# Designing a minibinder against McHr

McHr is a protein from Bacteroidota, and the sequence used here may be one domain of it. Its binding site combines helical surfaces with neighboring loops and the start of the chain. The binder has 72 residues and meets this site with two helices. All structures and binding effects described here are inferred by computation, and none has been observed in an experiment.

Target sequence: MALFEWEPRYSVHIDEFDEHHQKLLALLRKLHQSMLDGQGKQVVGTILDDLKSYTQYHFGAEEEKMGKLGYPKVTEHKNQHKVLIDQLDELIKDYKADKREITTDTYRFLNNWLTKHIMSADKQYTAFFKDKGM

Starting binder: NRRFIRRLKKMLKEAKREFKENAKKYAKKIEENPGGSPEKRAELIEEAADDLRDIALFMFSIMQAIFRRSQQ

Predicted structure:
Amino acid sequence: MALFEWEPRYSVHIDEFDEHHQKLLALLRKLHQSMLDGQGKQVVGTILDDLKSYTQYHFGAEEEKMGKLGYPKVTEHKNQHKVLIDQLDELIKDYKADKREITTDTYRFLNNWLTKHIMSADKQYTAFFKDKGM
Amino acid sequence: NRRFIRRLKKMLKEAKREFKENAKKYAKKIEENPGGSPEKRAELIEEAADDLRDIALFMFSIMQAIFRRSQQ
């Protein structure tokens, strides 16, 4: 068993979004491995930027689908996305400004940041999206 | 590189501290169970298992990295 591996319980039963979630996990694995390989600050910073960019892309895709289909909790879900993006942005800014090192606690934060959102908020939309034909 | 191995050993020490601290925190929360319901107790146990597993996996990966570099 390895860190940041896809698990069947993470599925939201929508292939597009499962692929996005798997890519996010892959970026976290890449970040972790870069630290274990002794990669420099610029390489680690680039991976963090890629993680942020892909997160924004993925959240945008979810929010667009929610808007098109009339998901009742779209505003609540968007607010959760904003909190998650703000947390990631603060981490990246502090890291690049030498205010923060990437530690074990950081990887625990990032794992929970992603997987708990999937398991709580994202799984809530599955039944609604399936009812609308997704 | 001696400097990088030293940094990995520091990360490992921090992870060990986090494991011990979180294990104590969860043991206390489960013992005190301020809400009292069986459902709340089960949630705390699952949360503890997940969190401690993740810390242990981080520790293991760091130990493997130290071992690999010590072979050089």

Each candidate is made from the running best and compared with it. Mutations always refer to the binder.

## The binder's two helices

What happens with E18Y? In helix 1, binder E18 forms a salt bridge with target R108 but lies near the like-charged target D105.

The mutation is predicted to be neutral, and the starting design remains the running best. Tyrosine packs against target T104, D105 and R108 and hydrogen-bonds to the latter two. These contacts and the relief of repulsion may just offset the lost salt bridge.

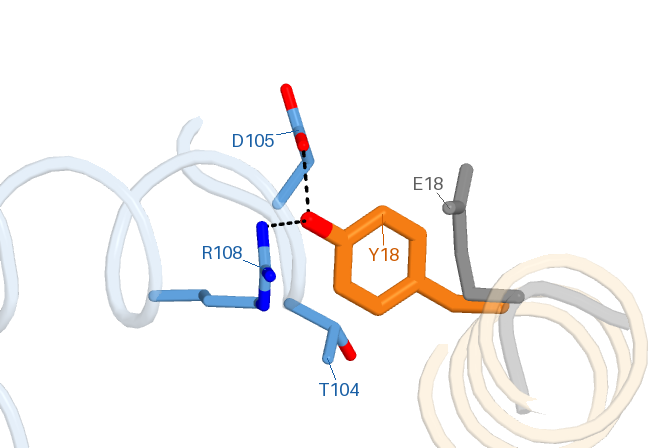
E18Y beside target T104, D105 and R108, with the old side chain in gray, the new one in orange and target residues in blue. These views use one predicted model apiece and draw its polar contacts as dashes; only those that persist from model to model count as bonds in the text.

How does L57R/F58Q/I62L fare? In helix 2, binder L57 rests on target L3, and binder I62 grazes target L36 and T104. Binder F58 sits among target L3, F4, H32, T104, Y107 and R108.

Predicted binding is about unchanged, and the candidate is not kept. Its pose is too uncertain to assign contacts, so this is weak evidence that the patch accepts polar side chains.

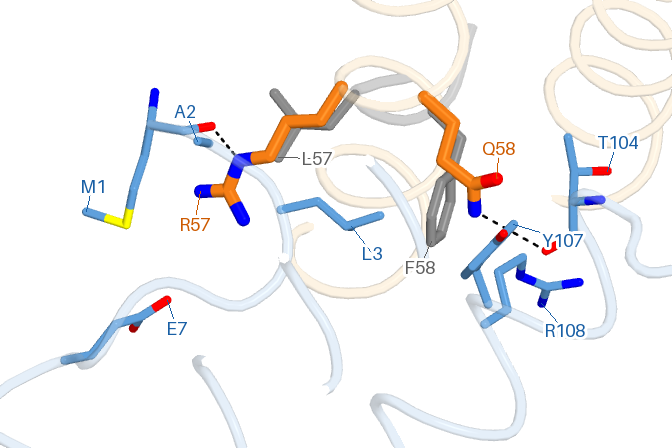
F58Q and L57R with target residues including L3, T104, Y107 and R108.

What does F4H/R7K/E18Y do? Binder F4 lies against target L36, D37 and G38, binder R7 has no stable partner, and binder E18 pairs with target R108.

The combination is predicted to strengthen binding and becomes the running best. Histidine stays against target D37 and G38 and adds a hydrogen bond to the backbone of target L36. Binder Y18 makes the contacts seen earlier, K7 has no steady contact, and E14 gains a hydrogen bond to target T104. A polar ring plausibly suits exposed backbone, but only E18Y has been tried alone, so the credit cannot be assigned.

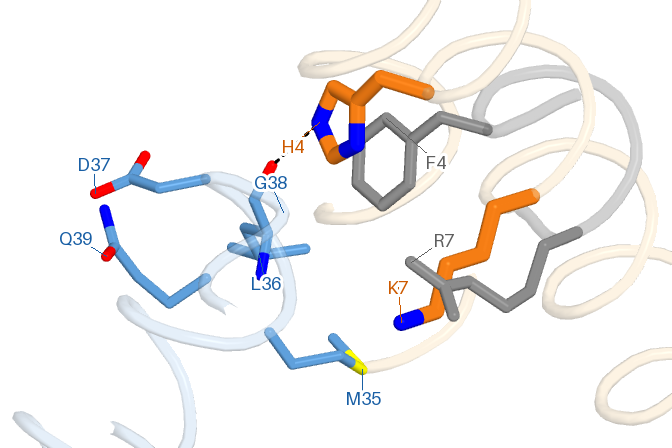
F4H and R7K beside the target stretch from M35 to Q39.

## Around target T104 and R108, and out to L36

What follows from R3K/E14D/Y18E? Binder R3 has no steady contact, E14 hydrogen-bonds to target T104, and Y18 lies across target T104, D105 and R108.

The set is predicted to be harmless but brings no gain, and is set aside. Binder K3 remains unpaired, the shorter D14 loses hold of the target, and E18 recovers both its salt bridge and its repulsion. Glutamate and tyrosine again look interchangeable at position 18.

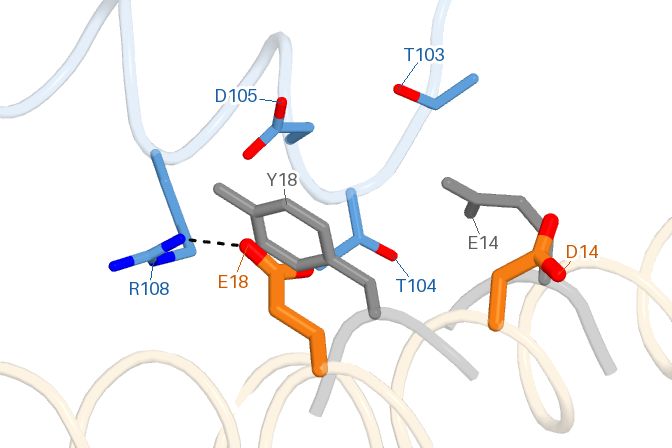
Y18E and E14D near target T103, T104, D105 and R108.

Does Y26F matter? Binder Y26 only brushes target R108.

No change in binding is predicted, and tyrosine stays. Phenylalanine makes no lasting contact, which suggests that the hydroxyl contributes little.

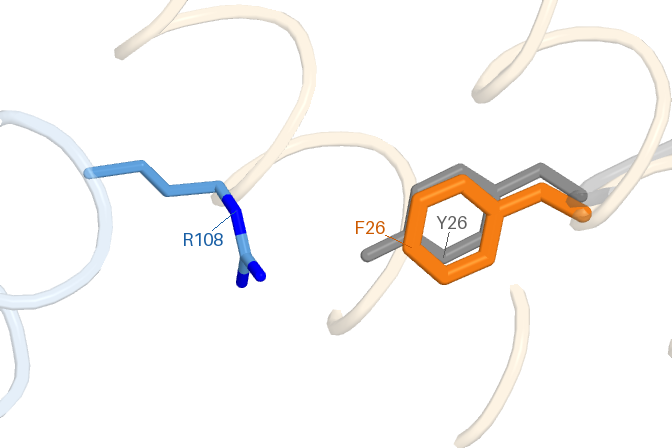
Y26F with target R108.

What about E14V? Binder E14 hydrogen-bonds to target T104, including its backbone.

Valine is predicted to diminish binding and is rejected. No reliable pose emerges. Since aspartate also loses those bonds without a net cost in the earlier combination, the cause may instead be the lost charge or valine's poorer fit in a helix.

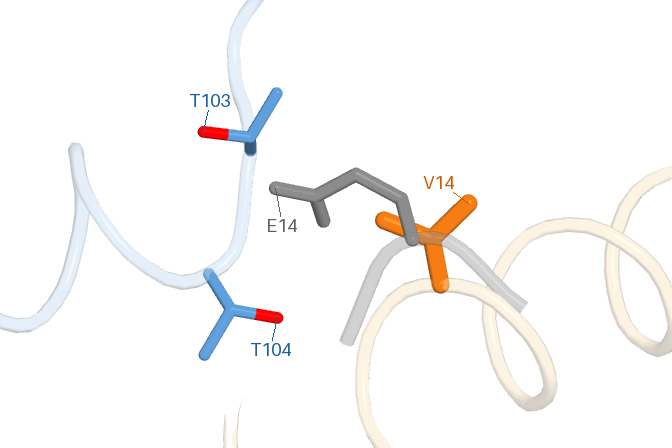
E14V beside target T103 and T104.

How does R69L affect binding? In the running best, binder R69 makes only glancing contact with target L36 and D37.

The change is predicted to be neutral and is not adopted here. Leucine skims target L36, while the binder E14 hydrogen bond to target T104 and the packing of binder R53 on target M1 disappear. Position 69 seems peripheral.

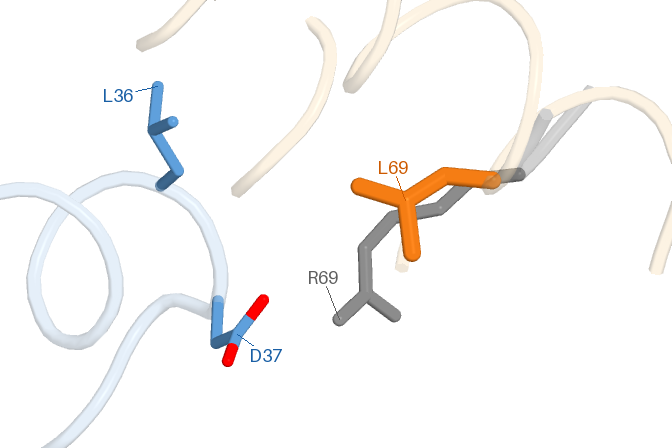
R69L near target L36 and D37.

What comes of A15N/Y18K/S61M? Binder A15 grazes target T104, Y18 spans target T104, D105 and R108, and S61 hydrogen-bonds to target H32.

The result is a predicted loss, and the candidate is dropped. Yet each new residue finds a partner: N15 hydrogen-bonds to target T104, K18 forms a salt bridge with target D105, and M61 packs on target H32 and L36. Binder E14 loses its bond to target T104. Crowding, or a positive charge near target R108, might outweigh the additions, but no mutation is isolated.

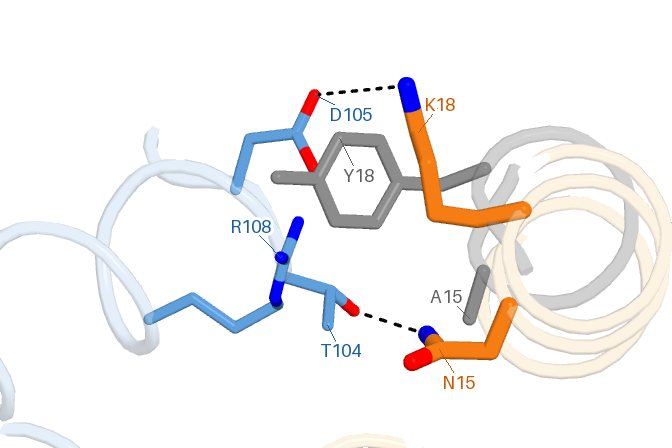
Y18K and A15N with target T104, D105 and R108.

And A15L/F58T/R69N? Binder A15 lightly touches target T104, F58 packs against target L3, H32, T104 and Y107, and R69 brushes target L36 and D37.

These mutations are predicted to be deleterious together and are discarded. The pose is uncertain, so contacts offer no explanation. Leucine could crowd position 15, or threonine could leave a gap at 58.

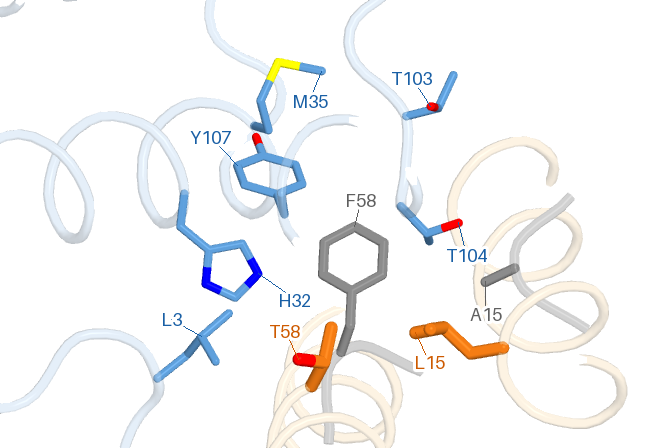
F58T and A15L among target L3, H32, M35, T103, T104 and Y107.

## The target's N-terminal segment and the R108 helix

What is the effect of L57F? Binder L57 now rests on target M1.

Phenylalanine is predicted to be harmless, with no benefit, so leucine stays. The ring reaches both target M1 and L3, but binder S61 loses its hydrogen bond to target H32. The two effects may cancel.

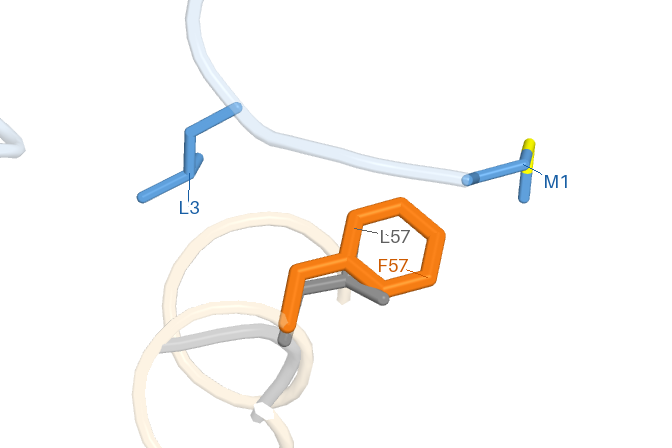
L57F against target M1 and L3.

What does N22D change? Binder N22 hydrogen-bonds to target R108.

Aspartate is predicted to boost binding and is carried forward. It forms a salt bridge with target R108, while binder D51 gives up its own. Binder M11 gains contacts with target T103 and T104, and binder D50 pairs with target R9. Adding negative charge without bulk probably suits the arginine, though the wider rearrangement may also contribute.

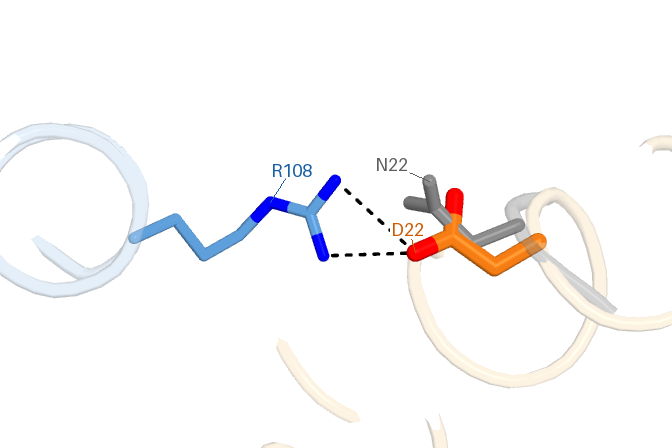
N22D beside target R108, with the old binder superimposed on the new pose.

Where does E47R/R53H/S61G lead? Binder E47 has no stable partner, R53 forms a salt bridge with target E7 while lying near the like-charged target R9, and S61 hydrogen-bonds to target H32.

The candidate is predicted to weaken binding greatly and is rejected. Binder R47 and H53 make no steady contact, G61 only skims target L36, and Y18 stops packing on target R108. The lost salt bridge and a helix-loosening glycine are both plausible causes. The serine's bond is a less convincing one, since L57F loses it at no net cost.

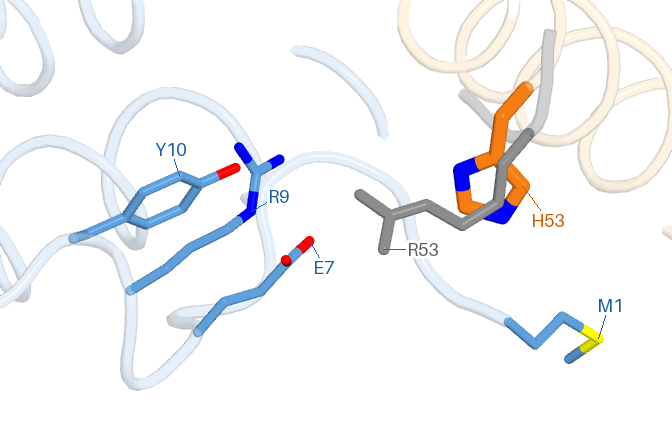
R53H with target M1, E7, R9 and Y10.

How does D54F fare? Binder D54 touches target L3 and hydrogen-bonds to target N111.

This mutation gives a predicted gain and joins the running best. The ring packs against target L3, F4, Y107, R108 and N111, and binder I55 now packs on target R108. Filling this largely nonpolar patch apparently outweighs the lost hydrogen bond and the new proximity of binder K25 to the like-charged target R108.

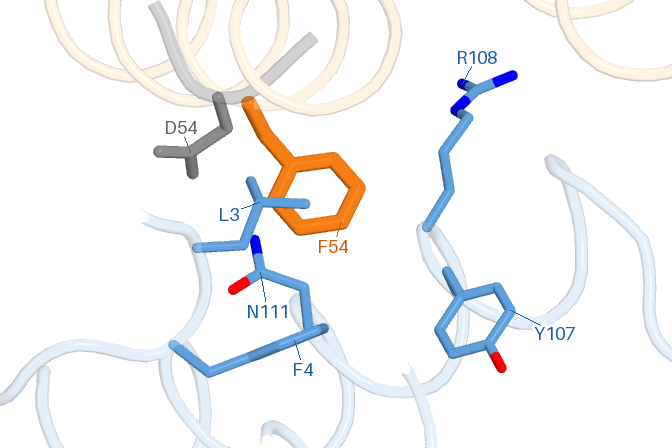
D54F among target L3, F4, Y107, R108 and N111.

What happens with E14D/F54N/R69L? Binder E14 bonds to target T104, F54 fills the patch just described, and R69 now hydrogen-bonds to the backbone of target L36 and D37.

The combination is predicted to be neutral and is not kept. Binder D14 merely packs on target T104, N54 touches only target L3, and L69 grazes target L36. The contacts do not explain why so much can be lost without penalty. The advantage of D54F may therefore come partly from removing aspartate.

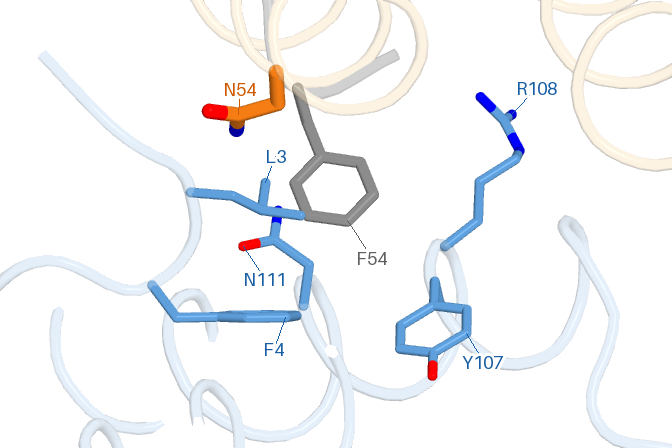
F54N with target L3, F4, Y107, R108 and N111.

## Along binder helix 2

What does F58L do alone? Binder F58 contacts target L3, H32, M35, T104 and Y107.

Leucine is predicted to leave binding about the same and is not adopted here. It keeps target L3, T104 and Y107 but lets go of H32 and M35. Binder H4 and M11 also lose contacts with target M35. A smaller hydrophobic side chain appears sufficient.

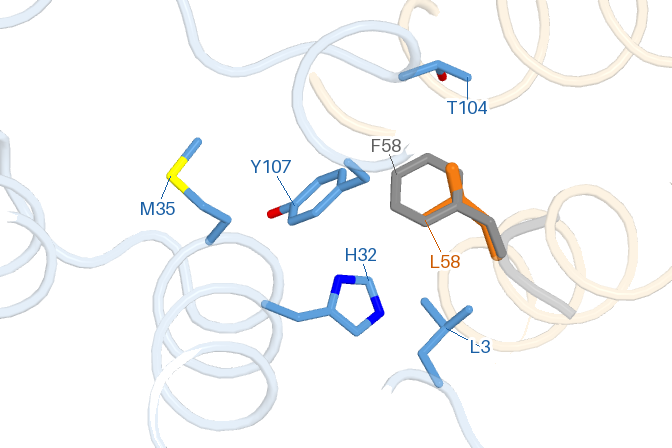
F58L among target L3, H32, M35, T104 and Y107.

How about D50Y? Binder D50 forms a salt bridge with target R9.

The predicted effect is neutral, so aspartate remains. Tyrosine packs on target R9, Y10, K116 and M119 and hydrogen-bonds to target Y10 and T115, while binder D51 pairs with target K116. This broader footprint may only repay the lost charge pair.

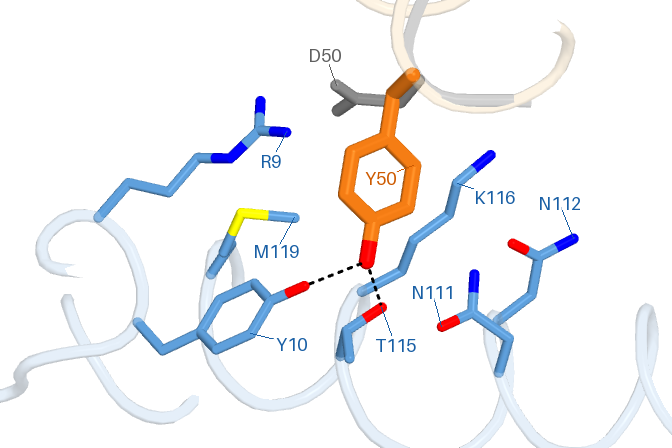
D50Y with target residues including R9, Y10, T115, K116 and M119.

Does I62M make a difference? Binder I62 sits at the edge of contact with target L36.

Methionine is predicted to be harmless but no better, and is passed over. It does pack on target L36, though perhaps too modestly to pay for ordering a flexible side chain.

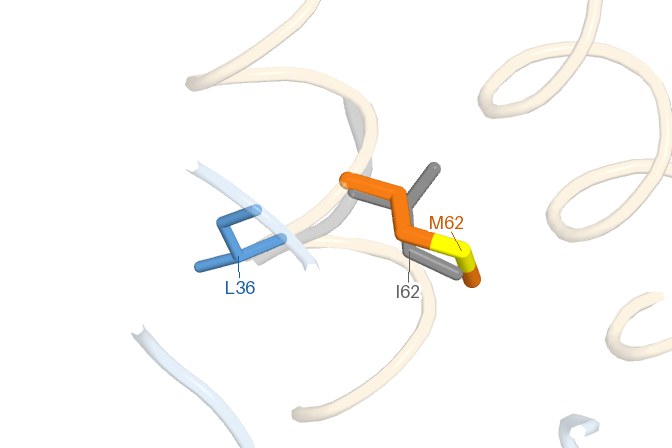
I62M beside target L36.

What results from I55E/F58L/R69L? Binder I55 packs on target R108, F58 occupies the patch around target L3 and Y107, and R69 bonds to the backbone of target L36 and D37.

Together they are predicted to be beneficial, and they form the new running best. Binder E55 makes a salt bridge with target R108, and binder K25 is no longer close to that arginine. Binder L58 keeps target L3, T104 and Y107, while L69 skims target L36. Each leucine has been neutral alone, R69L on an earlier design, so I55E is the likeliest contributor, although it is never isolated.

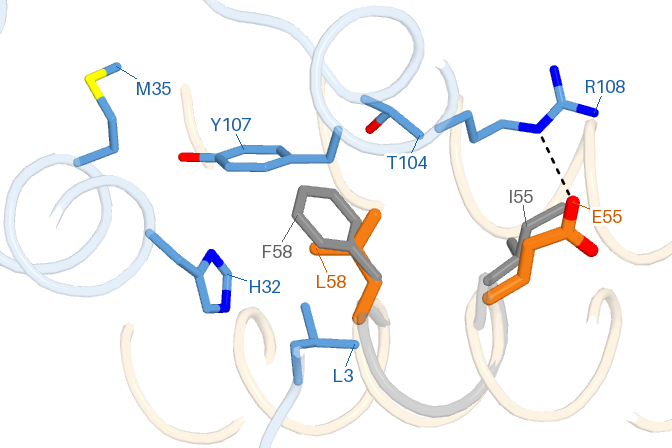
F58L and I55E with target L3, H32, M35, T104, Y107 and R108.

What is the effect of K13R/Q64K/S70E? None of these binder residues has a steady target contact.

Predicted binding holds level, and the running best stands. The replacements also lack partners, which probably explains the result. Elsewhere, binder D51 pairs with target K116 and binder H4 loses a bond to the backbone of target M35.

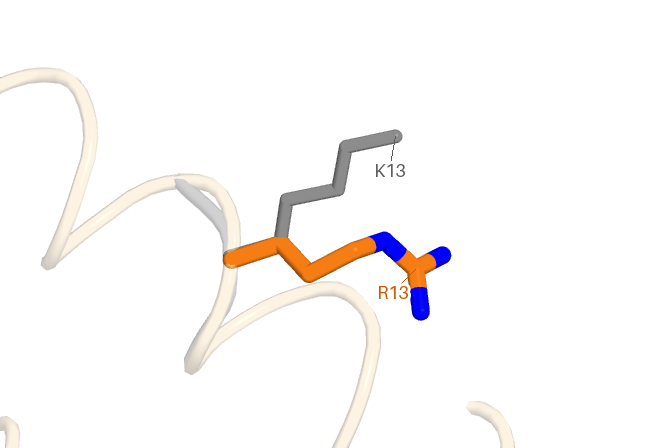
K13R, with no target residue near enough to be drawn.

## What McHr wants from a binder

The best design overall carries F4H/R7K/E18Y/N22D/D54F/I55E/F58L/R69L. Its modelled interface is confident, and it is predicted to bind far more strongly than the starting design.

Final binder: NRRHIRKLKKMLKEAKRYFKEDAKKYAKKIEENPGGSPEKRAELIEEAADDLRFEALLMFSIMQAIFRLSQQ

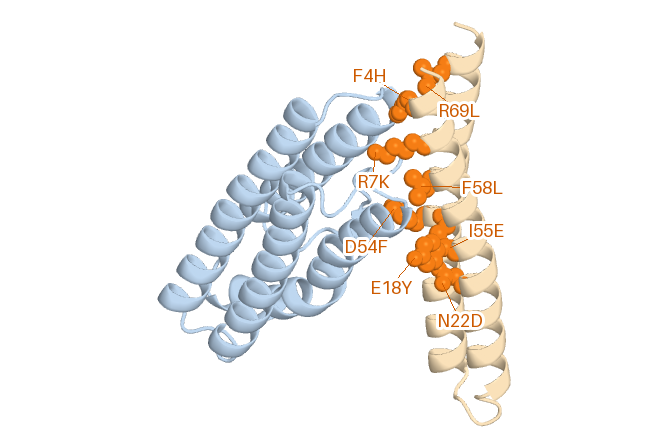
The whole final complex, with the target in pale blue, the binder in pale orange and the side chains that differ from the start as orange spheres.

The predictions favor acidic side chains at binder positions 22 and 55, where both pair with target R108. Beside them, the patch around target L3 and Y107 suits phenylalanine over aspartate at 54, although asparagine is tolerated in combination. Leucine or phenylalanine serves at 57 and 58.

In binder helix 1, the favored design uses H4 to hydrogen-bond to the backbone around target L36, and K7 to pair with target E101. Binder M11 and E14 hold the region around target T104, with tyrosine or glutamate acceptable at 18. In helix 2, binder D50, R53 and S61 supply polar contacts to target R9, E7 and H32, respectively.

The predictions argue against valine at binder position 14. Less certainly, because the mutations come in groups, they discourage enlarging A15, lysine at 18, threonine at 58, and replacing R53 or S61. Extra packing at 50, 57 or 62 brings no predicted gain, so a larger contact surface is not enough by itself.